User: The target is aminoglycoside adenylyltransferase from Actinomycetes.

Target sequence: MVGIAGEIGVQIWLRGGWAMDFYLGEITRDHRDVDWFAWAEDVPELAGKLMARGFEPMPGPPPDQQLDFGRGDVELSFALLAKDGDGRVVVGGGPWKGEPWPAGMLDAPPGWLNELQCPIISPAAQIEIKQMMPVWVPGMPRRDKDLEDIARLQAALR

Starting nanobody, numbered sequentially along the chain: QVQLVESGGGSVQAGGSLRLSCAASGNTSSIYVMGWFRQAPGKEREGVAALRVSTGKGYYADSVKGRFTVSLDNAKNTVYLQMNSLKPEDTALYYCAALVLLSDDDKRGYSYQVYWGQGTQVTVSA

Co-folded model of the target and the binder:
Amino acid sequence: MVGIAGEIGVQIWLRGGWAMDFYLGEITRDHRDVDWFAWAEDVPELAGKLMARGFEPMPGPPPDQQLDFGRGDVELSFALLAKDGDGRVVVGGGPWKGEPWPAGMLDAPPGWLNELQCPIISPAAQIEIKQMMPVWVPGMPRRDKDLEDIARLQAALR
Amino acid sequence: QVQLVESGGGSVQAGGSLRLSCAASGNTSSIYVMGWFRQAPGKEREGVAALRVSTGKGYYADSVKGRFTVSLDNAKNTVYLQMNSLKPEDTALYYCAALVLLSDDDKRGYSYQVYWGQGTQVTVSA
């Protein structure tokens, strides 16, 4: 499922648990969804290509600022990005529109897992997002799996 | 709100042609992408073709490339699927889908909704 990044012809980056596994080079736990970032301006091309490949668009609750697709048991999510007037990578819309993502998030080398190469967000950004999401989004719980992931990423960066 | 109605299905012998229509009504200016899917008995639904509304660019499943063409008539708010050189394996219930952008004031924010038609049957005899 992650191999779609090399075939789709639209720039996307892994985020979440698969991004960590591709950085570490090993499967650390079961991941049910495949989570991505994509540029908001690329959505029409991305959606057209996914639909032709049999991915069905799934409705998300407004004001969610992501695009979801399903095919069989596989779910893909695409959190949408934009650039602000200063060239920073920011949230592409919704109540958090314009809030910057971590610096250098899209500047990392690709990740590798089982001979597959995939664009990923930087390990520093992965850590920052996992640390800060419960702070940025009121009411969001801090999850034990995120604490474990942070520990794995910090150890690998040493 | 967007409502989609498919038409143009029917029976045809292998090698024949059909043209499906998907007429859209409601807030059609917000439609970004229109797609065609199909489901044969006992199989999972699969993608057939999609169209980017703003440019008319079409996208196709490998199994239909060169035989099917998707197009748009803006004046009628209707997307067509021209199906040529039909094969028995094209027999299916064909669905139209629309991906609609819901945003009043946001040049970069997106909230998407999907709408489906009820389907139109295509039967291709050997």

All structures here are models, so every effect on binding is predicted rather than measured.

The first trial changes the binder's CDR3, Ser111 to Asp and Tyr112 to Trp. Ser111 grazes the target's Gln65, while Tyr112 rests against its Val43 and Leu67. What happens?

Advisor: The modelled interface deteriorates, and no reliable pose emerges. The larger ring may crowd that hydrophobic patch, or the new charge may be unwelcome; the pair cannot be separated. The starting design remains the incumbent.

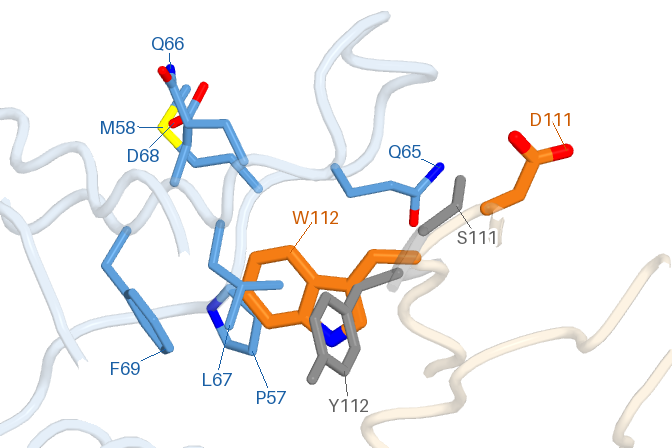
Ser111 to Asp and Tyr112 to Trp near target Gln65 and Leu67, with old side chains gray, new ones orange and target residues blue. These views use one predicted model apiece and draw its polar contacts as dashes; the description keeps to bonds found in a majority of the models.

User: What about Gly35 to Ser in CDR1? The glycine lightly touches the target's Met51.

Advisor: Computed binding goes down sharply, with no dependable placement of the binder. There may be no room for even a small side chain beside that helix residue.

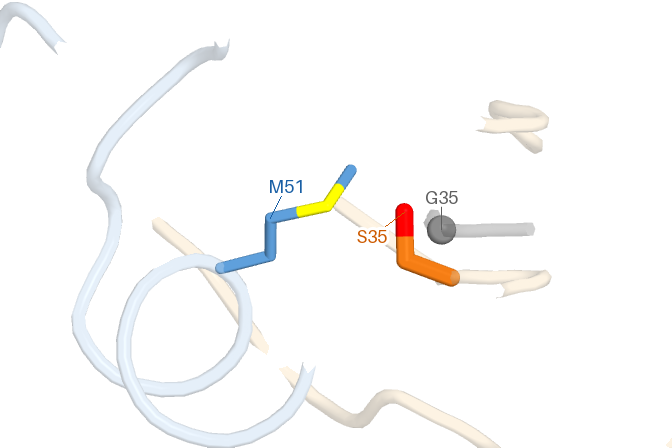
Gly35 to Ser beside target Met51.

User: In CDR2, Ala50 sits against the target's Gly48. How does Ala50 to Gly fare?

Advisor: The modelled interaction gets much weaker, and the pose becomes uncertain. A helical glycine leaves a shallow hollow, which the alanine's methyl group probably fills.

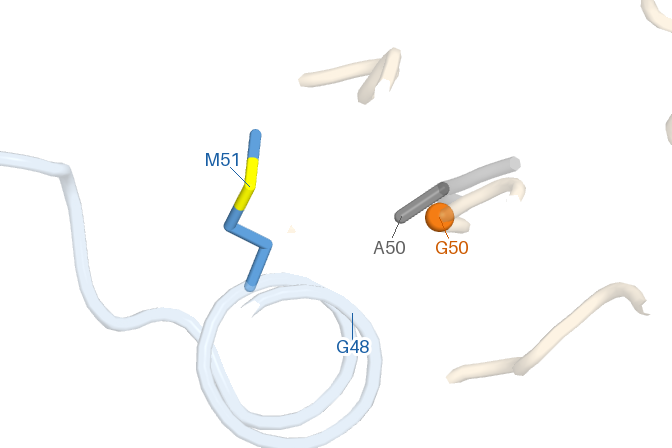
Ala50 to Gly with target Gly48 and Met51.

User: Next come Asp106 to Leu and Gly109 to Thr, in CDR3. Asp106 has no lasting contact, and Gly109 brushes the target's Gln65, Gly93 and Gly94.

Advisor: The pair is expected to reduce affinity greatly, and no trustworthy pose is found. A branched threonine could hinder the loop's close approach, but replacing a charge with leucine could also be responsible.

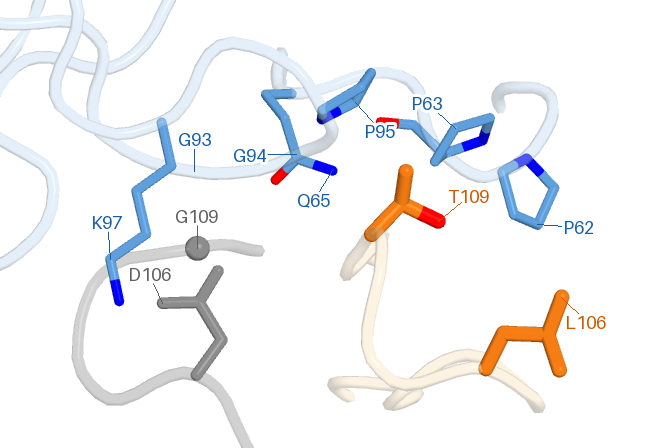
Asp106 to Leu and Gly109 to Thr, overlaid on the earlier pose near target Gln65, Gly93 and Gly94.

User: And Gly109 to Pro alone, at that same lightly touching position?

Advisor: Computed binding falls steeply, again without a credible pose. Proline restricts the backbone and removes its amide hydrogen, so the loop may be unable to take the shape it needs.

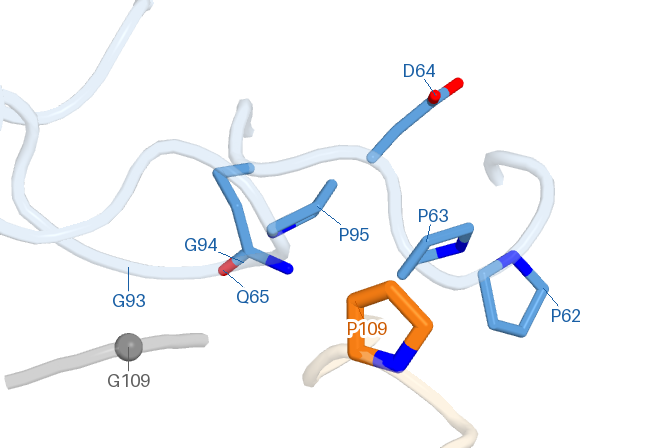
Gly109 to Pro, overlaid on the earlier pose near target Gln65, Gly93 and Gly94.

User: Val100 in CDR3 makes no consistent contact with the target. What does Val100 to Ala do?

Advisor: The modelled interface improves, and this becomes the incumbent. Alanine makes no steady contact either, so contacts do not explain the gain. A smaller residue might help the loop settle.

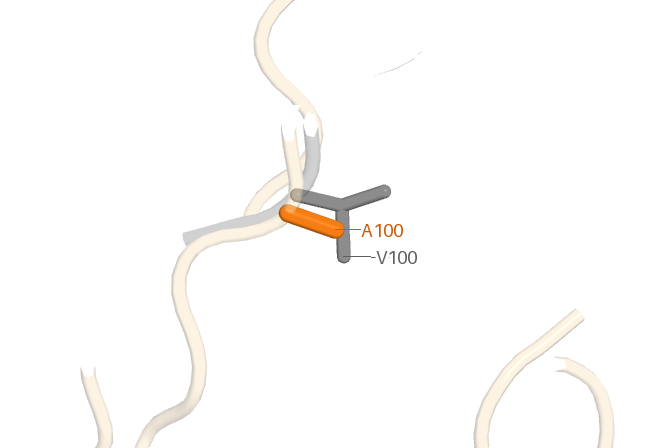
Val100 to Ala, with no target residue close enough to draw.

User: How about Arg108 to Met? This CDR3 arginine skims the target's Gly94 and Pro95.

Advisor: The modelled interaction gets far weaker, leaving the binder's position unresolved. Such light contacts hardly explain it, though a hydrophobic side chain may suit this part of the loop poorly.

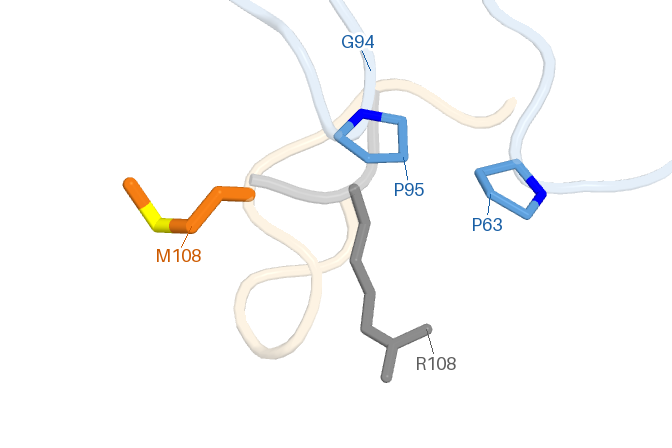
Arg108 to Met, overlaid on the earlier pose near target Gly94 and Pro95.

User: Its neighbor Lys107 has no stable contact. What follows from Lys107 to Gln?

Advisor: Computed binding goes down. Glutamine grazes the target's Gly94 and Lys97, and the binder's Arg108 gains a backbone hydrogen bond with Gly94. These additions do not account for the decline, so the incumbent keeps its lysine.

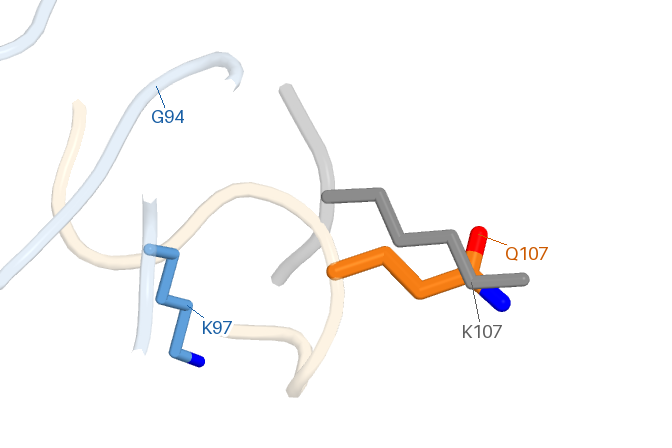
Lys107 to Gln near target Gly94 and Lys97.

User: Now Tyr110 to Phe in CDR3. The tyrosine lies against the target's Leu80 and Gly93 and hydrogen-bonds to the backbone of Gly92.

Advisor: The modelled interface holds about level. Phenylalanine only brushes the target's Asp64, Gln65, Gly93, Gly94 and Lys97. The hydroxyl appears dispensable, but removing it brings no advantage, and tyrosine stays.

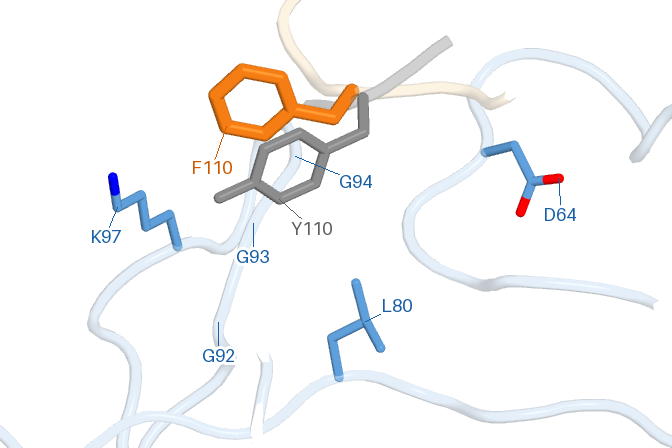
Tyr110 to Phe among target Leu80, Gly92, Gly93 and Lys97.

User: Val114, also in CDR3, contacts the target's Pro57 and Met58. What about Val114 to Ala?

Advisor: This mutation is expected to enhance affinity, and it joins Ala100 in the incumbent. Alanine keeps the Pro57 contact while giving up Met58. Less bulk may let the binder sit more comfortably against this proline-rich loop.

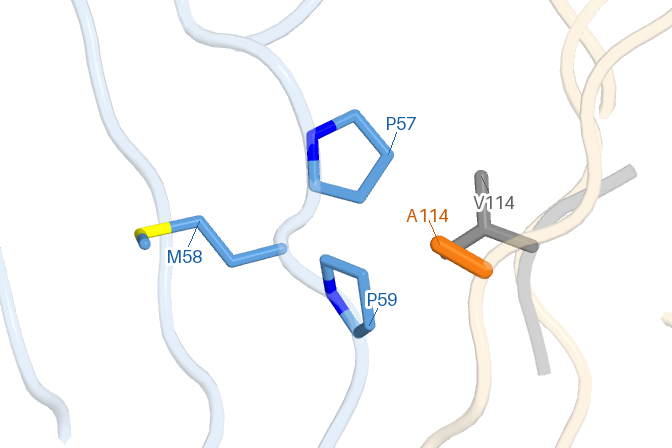
Val114 to Ala beside target Pro57 and Met58.

User: Next door, Gln113 just reaches the target's Gly60 and Pro61. Does Gln113 to Ser matter?

Advisor: Computed binding is essentially unchanged. The shorter serine has no persistent contact, suggesting that those light touches contribute little. The incumbent stands.

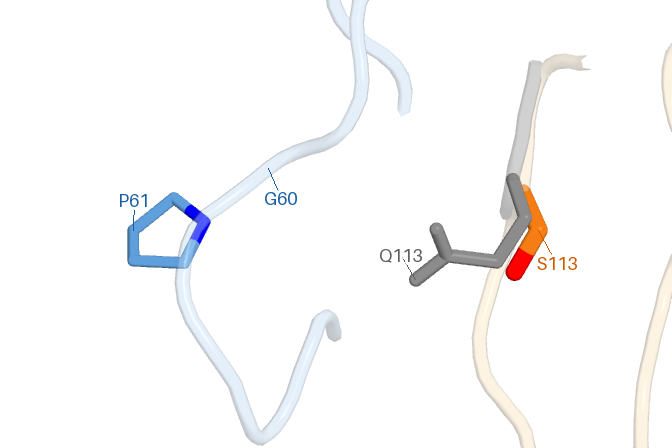
Gln113 to Ser near target Gly60 and Pro61.

User: In CDR1, consider Tyr32 to Lys with Met34 to Val. Tyr32 leans on the target's Pro44, and Met34 grazes its Met51.

Advisor: The modelled interaction gets stronger, and both mutations enter the incumbent. Lys32 makes no steady contact, Val34 still grazes Met51, and the binder's Val33 now meets the target's Ala47. CDR1 may sit better on the helix, though neither mutation can be credited alone.

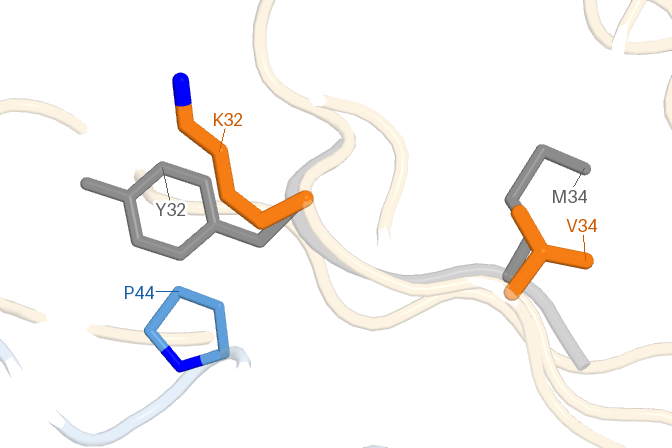
Tyr32 to Lys and Met34 to Val, with target Pro44.

User: In this incumbent, Gln113 hydrogen-bonds to the backbone of the target's Gly60. What does Gln113 to Ser do here?

Advisor: Again, computed binding barely moves. Serine also bonds to Gly60, and the binder's Ala114 picks up contact with the target's Met58. Either polar residue seems adequate, and glutamine is retained.

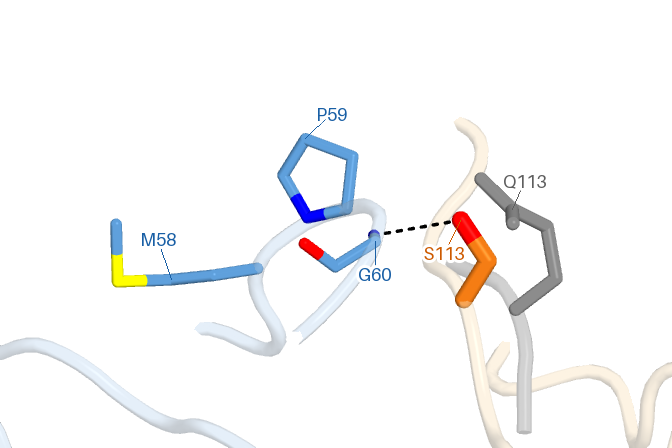
Gln113 to Ser with target Met58, Pro59 and Gly60.

User: Arg108 now shares a backbone-to-backbone hydrogen bond with the target's Gly94. And Arg108 to Ser?

Advisor: The modelled interaction stays about as strong, although serine has no lasting contact. Arginine remains, but its charge seems unnecessary here. The contrast with methionine could reflect a preference for polar residues, or simply the different incumbent.

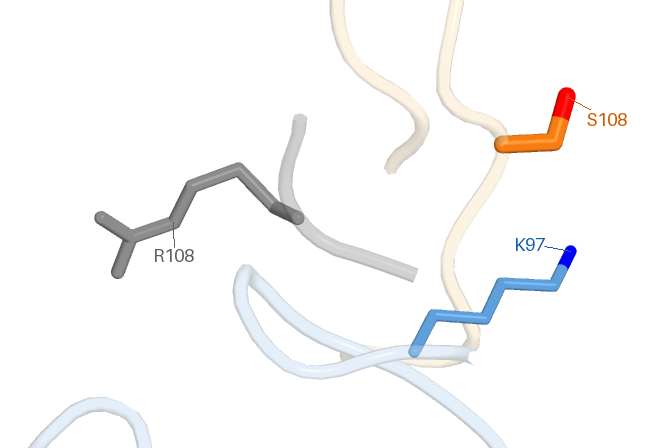
Arg108 to Ser, with the old binder overlaid on the new pose near target Lys97.

User: What about Leu99 to Pro with Lys107 to Arg in CDR3? Leu99 nestles against the target's Met51 and Leu67, while Lys107 brushes Gly94.

Advisor: The modelled interface deteriorates badly, and the binder shifts. Pro99 contacts Met51 and Pro57 but not Leu67, and Arg107 has no steady partner. The binder's Val33 loses the target's Pro44, and its Tyr59 loses a hydrogen bond to Glu45. Disrupted hydrophobic packing at position 99 is a plausible cause, although that mutation is not isolated.

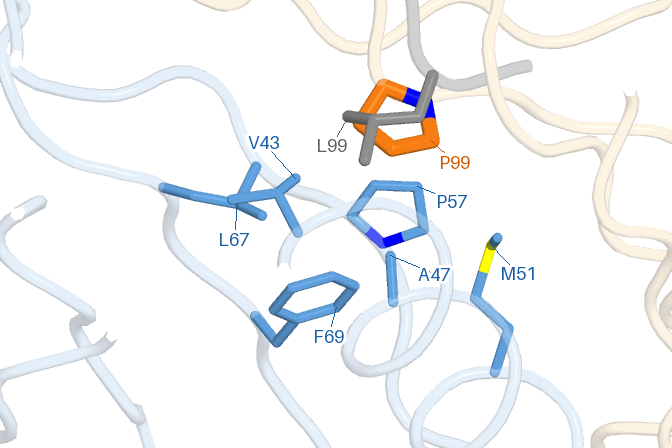
Leu99 to Pro among target Met51, Pro57 and Leu67.

User: Take Gly109 to Ser with Tyr110 to Phe. Gly109 skims the target's Gly92, Gly93, Gly94 and Lys97; Tyr110 rests on Ala40 and bonds to Gly92, backbone to backbone.

Advisor: No appreciable change in affinity is expected, so the incumbent stays. Ser109 forms a backbone hydrogen bond with Gly94, and Phe110 lies against Lys97. The new contacts may offset the old, and serine probably distorts the loop less than proline or threonine would.

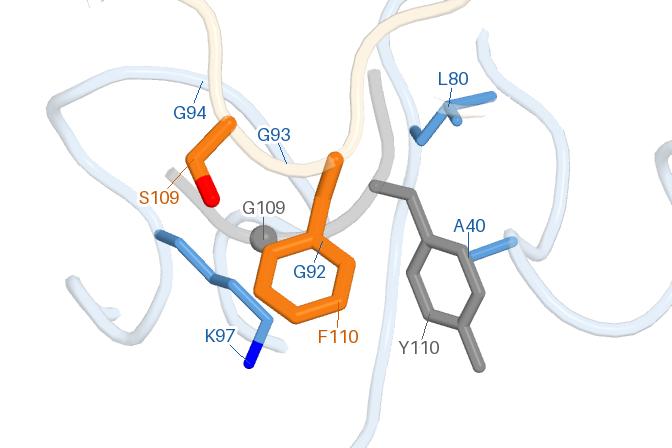
Gly109 to Ser and Tyr110 to Phe near target Ala40, Gly92, Gly94 and Lys97.

User: Thr55 in CDR2 has no regular contact with the target. What does Thr55 to Val do?

Advisor: Computed binding stays about the same. The similarly sized valine finds no partner either, so this position probably lies outside the interface. The mutation is not kept.

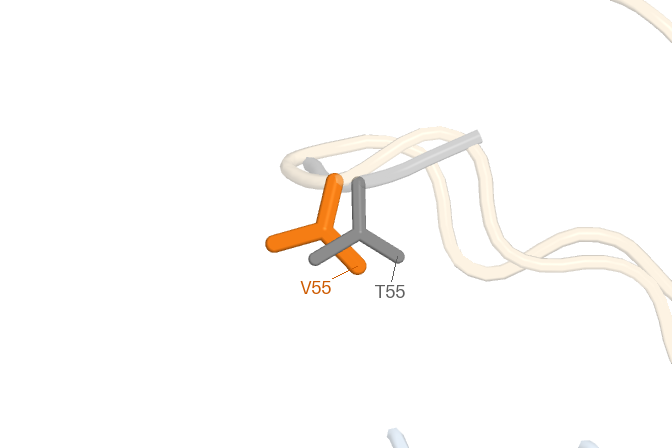
Thr55 to Val, with no target residue near enough to show.

User: Which design is best overall, and what does this target want?

Advisor: The best combines Tyr32 to Lys, Met34 to Val, Val100 to Ala and Val114 to Ala. Its computed binding is far above the starting design's, and its interface is predicted with confidence.

Its sequence: QVQLVESGGGSVQAGGSLRLSCAASGNTSSIKVVGWFRQAPGKEREGVAALRVSTGKGYYADSVKGRFTVSLDNAKNTVYLQMNSLKPEDTALYYCAALALLSDDDKRGYSYQAYWGQGTQVTVSA

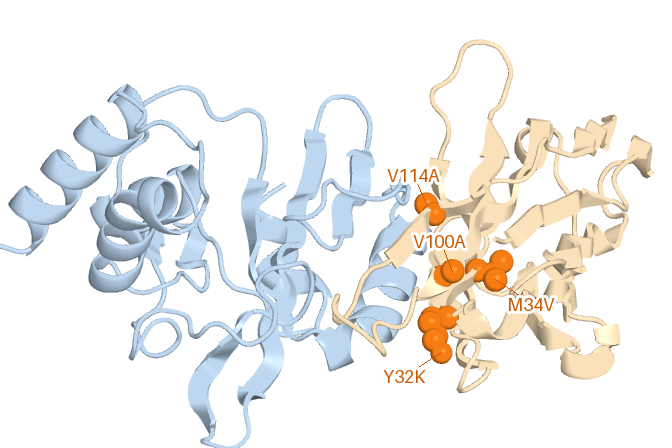
The whole final complex, with the target pale blue, the binder pale orange and the changed side chains as orange spheres.

The predictions favor a close, nonpolar fit around the target's Pro44-to-Met51 helix. The binder's Val33 covers Pro44, Ala47 and Met51, Ala50 meets Gly48, and position 35 is best left as glycine. The binder's Leu99 and Tyr112 share the target's Leu67, with the leucine also reaching Met51 and the tyrosine Val43 and Leu80.

In the model, positive side chains answer the target's acids: the binder's Arg52 and Lys57 form salt bridges with Glu45, Tyr59 hydrogen-bonds to it, and framework Arg45 pairs with Glu56. The aromatic framework residues Phe37 and Trp116 cover the target's Glu56 and Pro57. None of these is mutated, so their importance is inferred from contacts.

Elsewhere in CDR3, the predictions favor alanine over valine at 100 and 114, and accept polar residues at 108 and 113, glycine or serine at 109, and tyrosine or phenylalanine at 110. They argue against serine at 35, glycine at 50, glutamine at 107, methionine at 108 and proline at 109. Pro99 with Arg107, Leu106 with Thr109, and Asp111 with Trp112 are disfavored as pairs.